# Nanobody mutations against a bacterial phosphoribosyltransferase domain-containing protein

Target sequence: MATFWELLFNFFFPLQCINCRRLLTADNKDRVCGDCWSRIIYLNRPIDIRLSLEEIWSVAVYDGVLRKLIHQFKYKEKKYLANPLGKLMVDFVEEYLEEEKFDYIIPIPLEKARQKKRGYNQAELLARILGEAVNKPILTNLVERRKKTKPQFELNKKERFENLSGAFEISESVKEDVATIAGKTVLLLDDLATTGATLDECAKTLKRAGVSEVYALVLAHGI

Starting nanobody (VHH): QVQLQESGGGLVQAGGSLRLSCAASGNGVEINLMGWYRQAPGKEREFVASIYRNGRAYYADSVKGRFTISRDNAKNTVYLQMNSLKPEDTAVYYCAVKAISIDSRVTAYTYWGQGTQVTVSS

The site centred on target residues Gly34 to Arg45, a helix running into a loop, and on a second helix bearing the acidic Asp91 and Glu95. The nanobody met it with all three CDRs and part of its framework.

All structures and effects on binding came from computational prediction, not measurement. Numbering is sequential along each chain and follows no antibody scheme. Each variant was built on the running best.

## Y52W

This CDR2 variant was predicted to leave the nanobody less able to bind. Tyr52 had hydrogen-bonded to the target backbone at Trp37 and Ile40 and rested against Ile40 and Tyr42. With tryptophan, no reliable binding arrangement emerged. The larger ring lacks tyrosine's hydroxyl and probably could not reproduce those bonds.

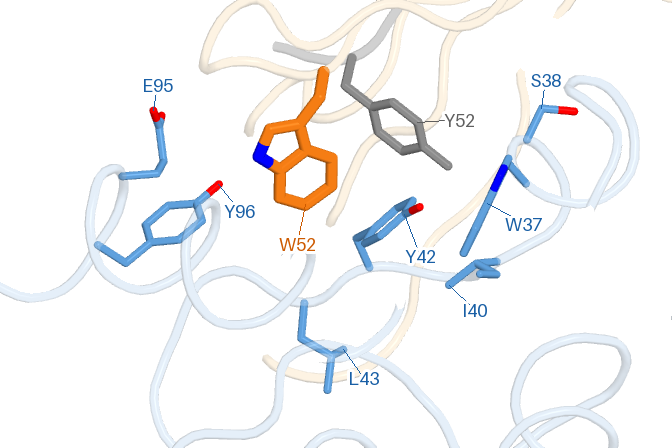
Y52W, with the old side chain in gray, the new one in orange, and target residues including Trp37, Ile40 and Tyr42 in blue. Here and below, any dashes link polar atoms that lie close in one sampled model; some don't hold up in repeat predictions, and the text doesn't count them.

## K98L

With K98L in CDR3, affinity was expected to fall sharply. Lys98 had donated a hydrogen bond to the backbone of target Ser38 while lying against Ile41. Leucine offers only a hydrophobic surface, so the missing amine may have mattered, although the complex was too uncertain to read new contacts from.

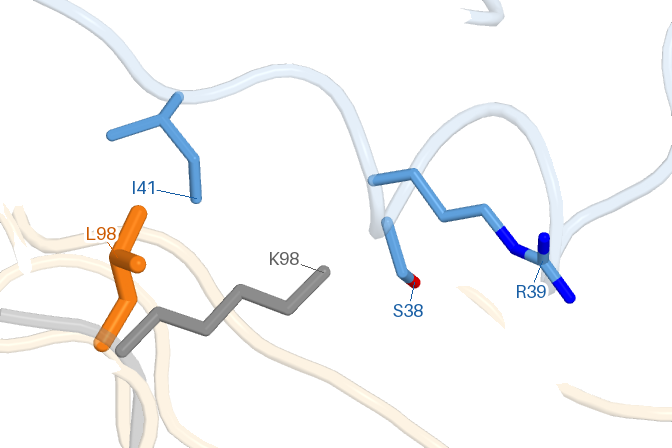
K98L laid onto the earlier design's pose, beside target Ser38, Arg39 and Ile41.

## V106Y

V106Y was a predicted gain for binding and became the running best. In CDR3, Val106 had touched target Ile223, whereas tyrosine lay against Leu43 and Ile47. A close approach between two positive charges, nanobody Arg105 and target Arg45, also disappeared. Either the new hydrophobic contacts or that shift could have helped.

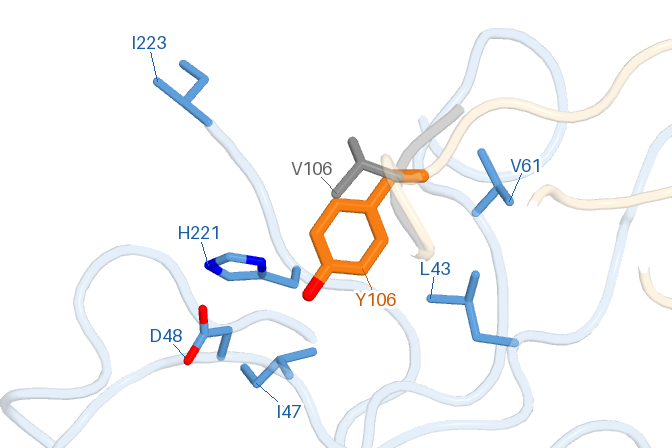
V106Y among target Leu43, Ile47 and Ile223.

## N54V

With N54V in place, modelled binding was stronger than for the running best, and the mutation was carried forward with V106Y. Asn54 in CDR2 had hydrogen-bonded to target Asp91. Valine gave up that bond but fitted against both Asp91 and Glu94.

Elsewhere, nanobody Glu30 gained a hydrogen bond to target Tyr96 and nanobody Arg53 settled against target Glu95, while Tyr106 lost its contact with target Ile47. The benefit may therefore have come partly from better seating of neighbouring residues.

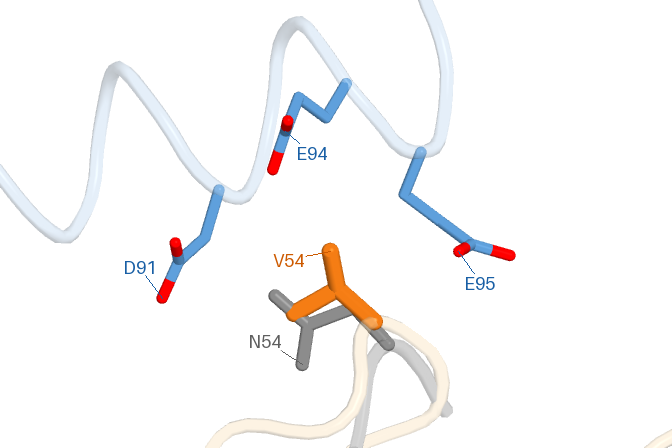
N54V beside target Asp91, Glu94 and Glu95.

## R56L

The R56L variant was predicted to be far less able to bind. Arg56 in CDR2 had formed a salt bridge with target Asp91 and also touched Lys87. The leucine variant could not be placed reliably on the target, suggesting that the charge pair was an important anchor.

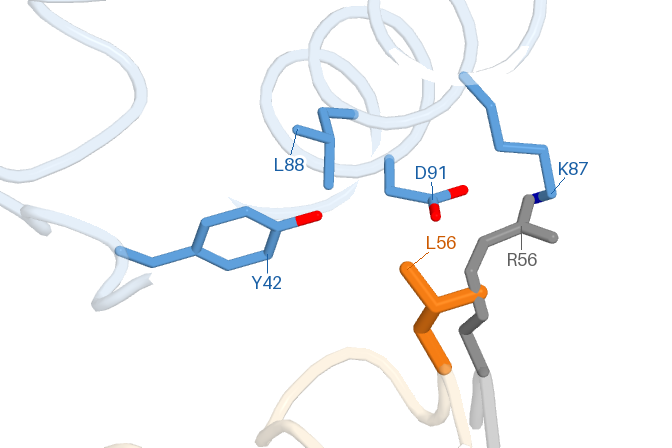
R56L near target Tyr42, Lys87 and Asp91.

## V54S

Affinity was expected to decrease with V54S. Where valine had sat against target Asp91 and Glu94, serine only grazed Asp91 and Glu95, and nanobody Asn32 lost its packing against target Tyr42. Serine was probably too small to fill the space, even though its polarity might seem to suit an acidic surface.

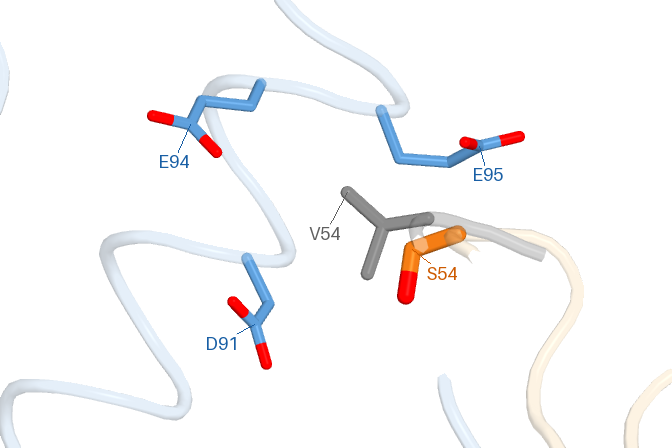
V54S with target Asp91, Glu94 and Glu95.

## K98I

K98I came out as a large loss for predicted binding. Isoleucine kept the contact with target Ile41 but not lysine's hydrogen bond to the Ser38 backbone. Nanobody Glu30 and Leu33 also lost their respective contacts with target Tyr96 and Ile41. Together with K98L, this suggested that hydrophobic contact alone could not replace the lysine.

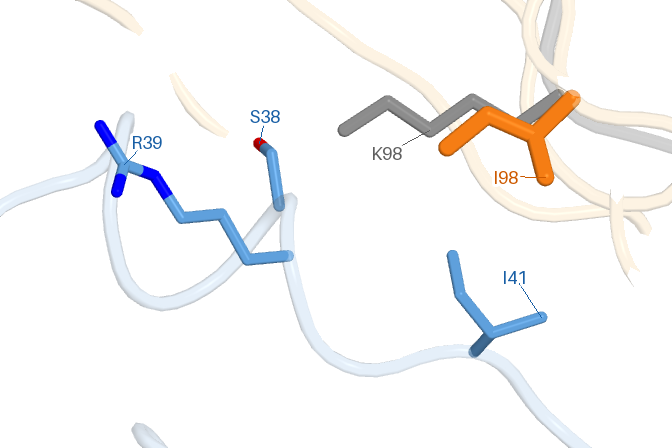
K98I next to target Ser38, Arg39 and Ile41.

## Y106D

With Y106D in place, computed binding was about the same as for the running best, which kept its tyrosine. Aspartate made only glancing contact with target Leu43, where the ring had rested, and nanobody Leu33 drew away from target Ile41. The contacts did not explain this tolerance, which argued against crediting the earlier V106Y gain simply to aromatic packing.

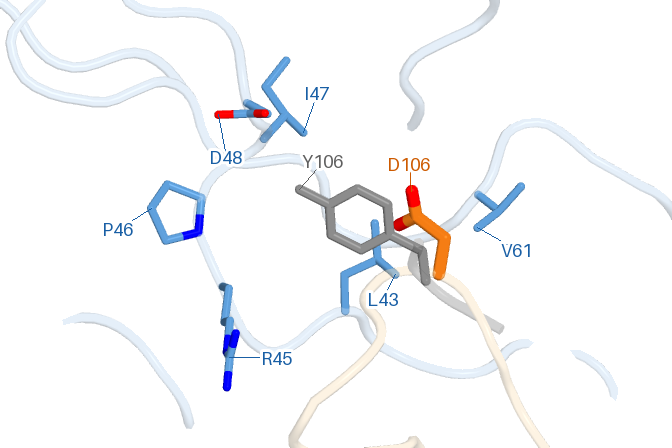
Y106D near target Leu43, Arg45 and Ile47.

## S50H

This CDR2 variant was predicted to leave the nanobody much less able to bind. Ser50 had hydrogen-bonded to target Ser38, and histidine yielded no dependable model of the complex. A bond between two such short side chains implies a close approach, which probably left no room for a ring.

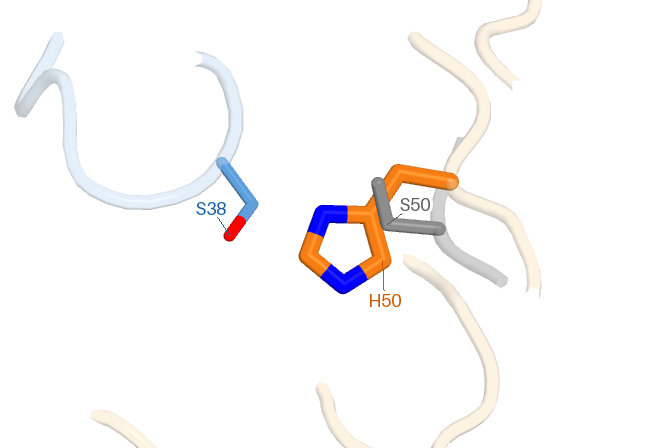
S50H opposite target Ser38.

## E30R

With E30R in CDR1, affinity was expected to drop steeply. Glu30 had hydrogen-bonded to target Asn44 and Tyr96. Arginine still touched both and added a salt bridge to target Glu95, but made neither hydrogen bond. The new charge pair apparently could not make up for losing a well-placed acceptor.

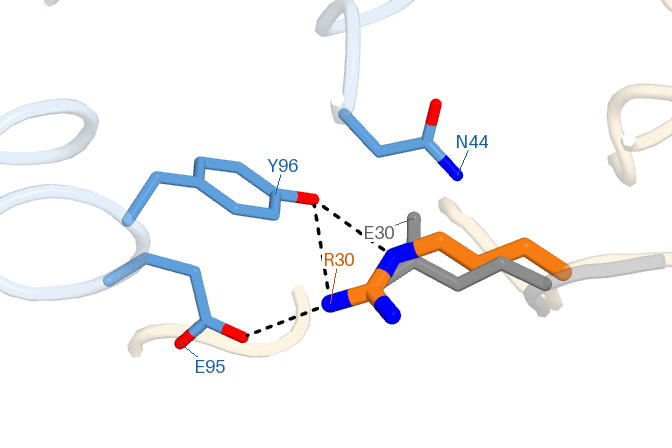
E30R with target Asn44, Glu95 and Tyr96.

## V54R

V54R was a heavy loss for modelled binding. Valine's fit against target Asp91 and Glu94 gave way to a complex too uncertain to interpret. Arginine complements those acids in charge, but its length may have crowded the site, and it put another positive charge between nanobody Arg53 and Arg56.

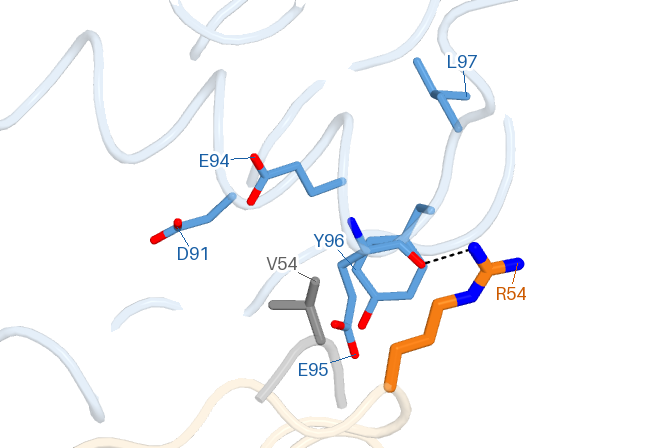
V54R alongside target Asp91, Glu94, Glu95 and Tyr96.

## N32Q

With N32Q in place, predicted binding was stronger, and this CDR1 mutation joined V106Y and N54V in the running best. Glutamine kept asparagine's packing and backbone hydrogen bond at target Tyr42, left Ile41, and added a hydrogen bond to Tyr96. Its extra methylene plausibly let the amide reach both partners.

Nanobody Ile100 also gained contact with target Asn44. The improvement came despite nanobody Leu33 and Tyr52 losing their packing against target Ile41 and Ile40, respectively, and the nanobody's Ile102 backbone losing a hydrogen bond to target Arg45.

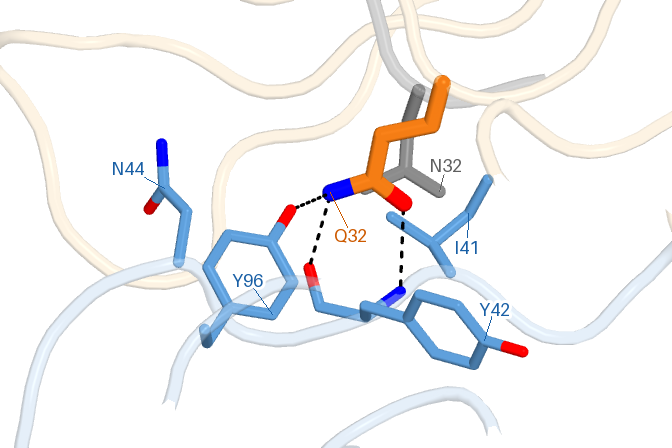
N32Q among target Ile41, Tyr42, Asn44 and Tyr96.

## Y58V

The Y58V variant was predicted to be far less able to bind. Valine at this CDR2 position still touched target Gly34 and Trp37, as tyrosine had. However, nanobody Ser50 lost its hydrogen bond to target Ser38, and nanobody Ile100 lost contact with target Leu43. The broad ring may have covered the helix more fully and held the surrounding interface in register.

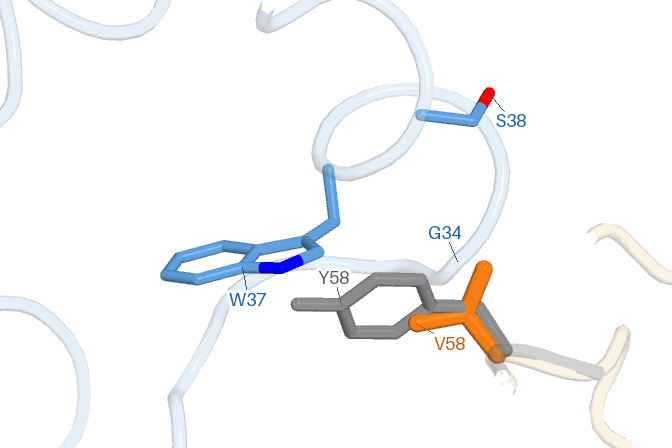
Y58V beside target Gly34, Trp37 and Ser38.

## R105P

Affinity was expected to stay about level with R105P, which was not carried forward. In the running best, Arg105 of CDR3 lay against target Asp48 but was again near the like-charged Arg45. Proline only brushed Arg45, while nanobody Tyr106 picked up target His221. Lost contact and relieved repulsion may have cancelled out.

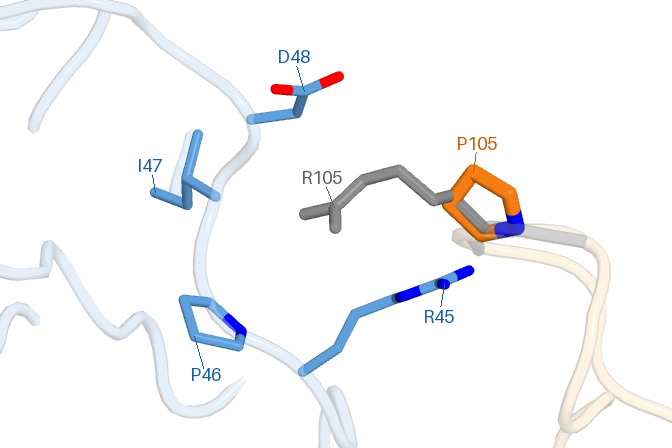
R105P by the target loop from Arg45 to Asp48.

## R105E

R105E made little difference to predicted binding, so Arg105 stayed. Glutamate gave up the contact with target Asp48 and scarcely reached Arg45, forming no salt bridge, although the nanobody's Ile102 backbone regained its hydrogen bond to that arginine. Alongside the proline result, this suggested that the side chain at 105 contributed little overall.

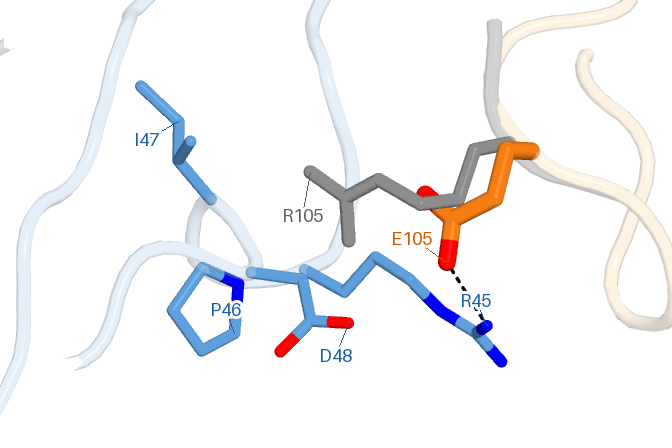
R105E with target Arg45, Pro46, Ile47 and Asp48.

## V54F

With V54F in place, modelled binding was weaker than for the running best. Valine had been touching target Asp91, Glu94 and Glu95, and phenylalanine traded Glu94 for Tyr42. Nanobody Arg56 and Ile100 lost their packing against target Asp91 and Asn44, respectively. The ring probably displaced its neighbours, outweighing any relief as nanobody Glu30 moved away from the like-charged target Glu95.

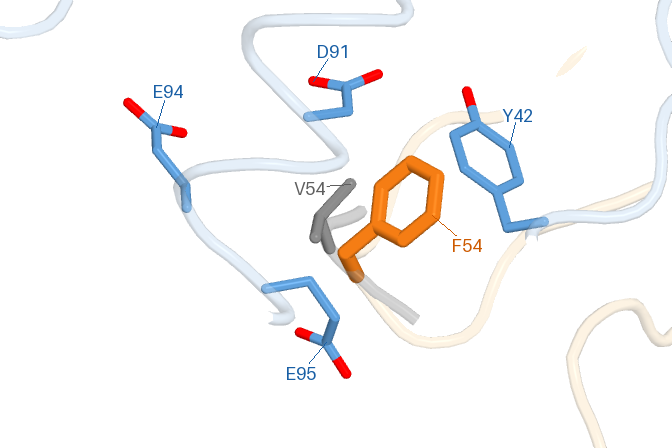
V54F among target Tyr42, Asp91, Glu94 and Glu95.

## The final design: N32Q, N54V and V106Y

The best design overall carried these three mutations. It was predicted to bind far better than the starting nanobody, and its interface was modelled with confidence.

Final sequence: QVQLQESGGGLVQAGGSLRLSCAASGNGVEIQLMGWYRQAPGKEREFVASIYRVGRAYYADSVKGRFTISRDNAKNTVYLQMNSLKPEDTAVYYCAVKAISIDSRYTAYTYWGQGTQVTVSS

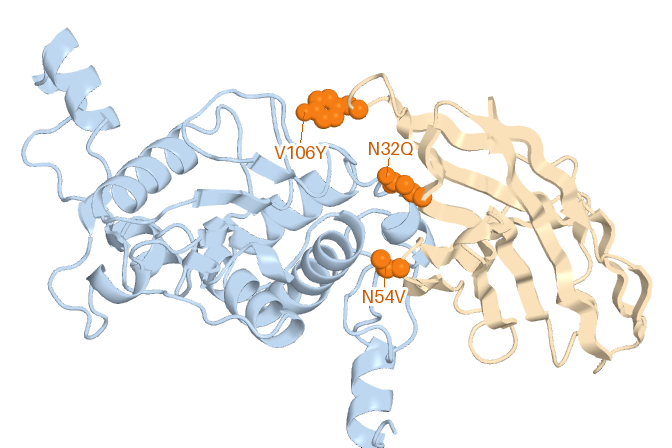
The final complex, with the target in pale blue, the nanobody in pale orange, and the side chains changed by N32Q, N54V and V106Y as orange spheres.

## What the predictions favored

Along target residues 34 to 42, the predictions favored precise hydrogen bonding and a close fit: a small hydroxyl side chain at nanobody position 50, tyrosine at 52 and lysine at 98 to reach the target backbone, and a broad aromatic ring at 58. Framework residues Tyr37 and Phe47 and CDR3 residue Ile100 also contacted this stretch but were never varied.

Around target Asn44 and Tyr96, they favored glutamate as an acceptor at nanobody position 30 and the longer amide of glutamine at 32. Facing the acidic helix, they favored arginine at 56 and compact, branched valine at 54, next to the untested salt bridge from nanobody Arg53. Position 105 tolerated very different side chains, and 106 did about as well with aspartate as with tyrosine.

The changes to avoid, by these predictions, were extra bulk at 50, 52 or 54, a smaller side chain at 54 or 58, and hydrophobic replacements for Arg56 or Lys98. New arginines at 30 and 54 were also strongly disfavored despite the nearby acids, suggesting that shape and hydrogen-bond geometry mattered more there than matching the target's charge.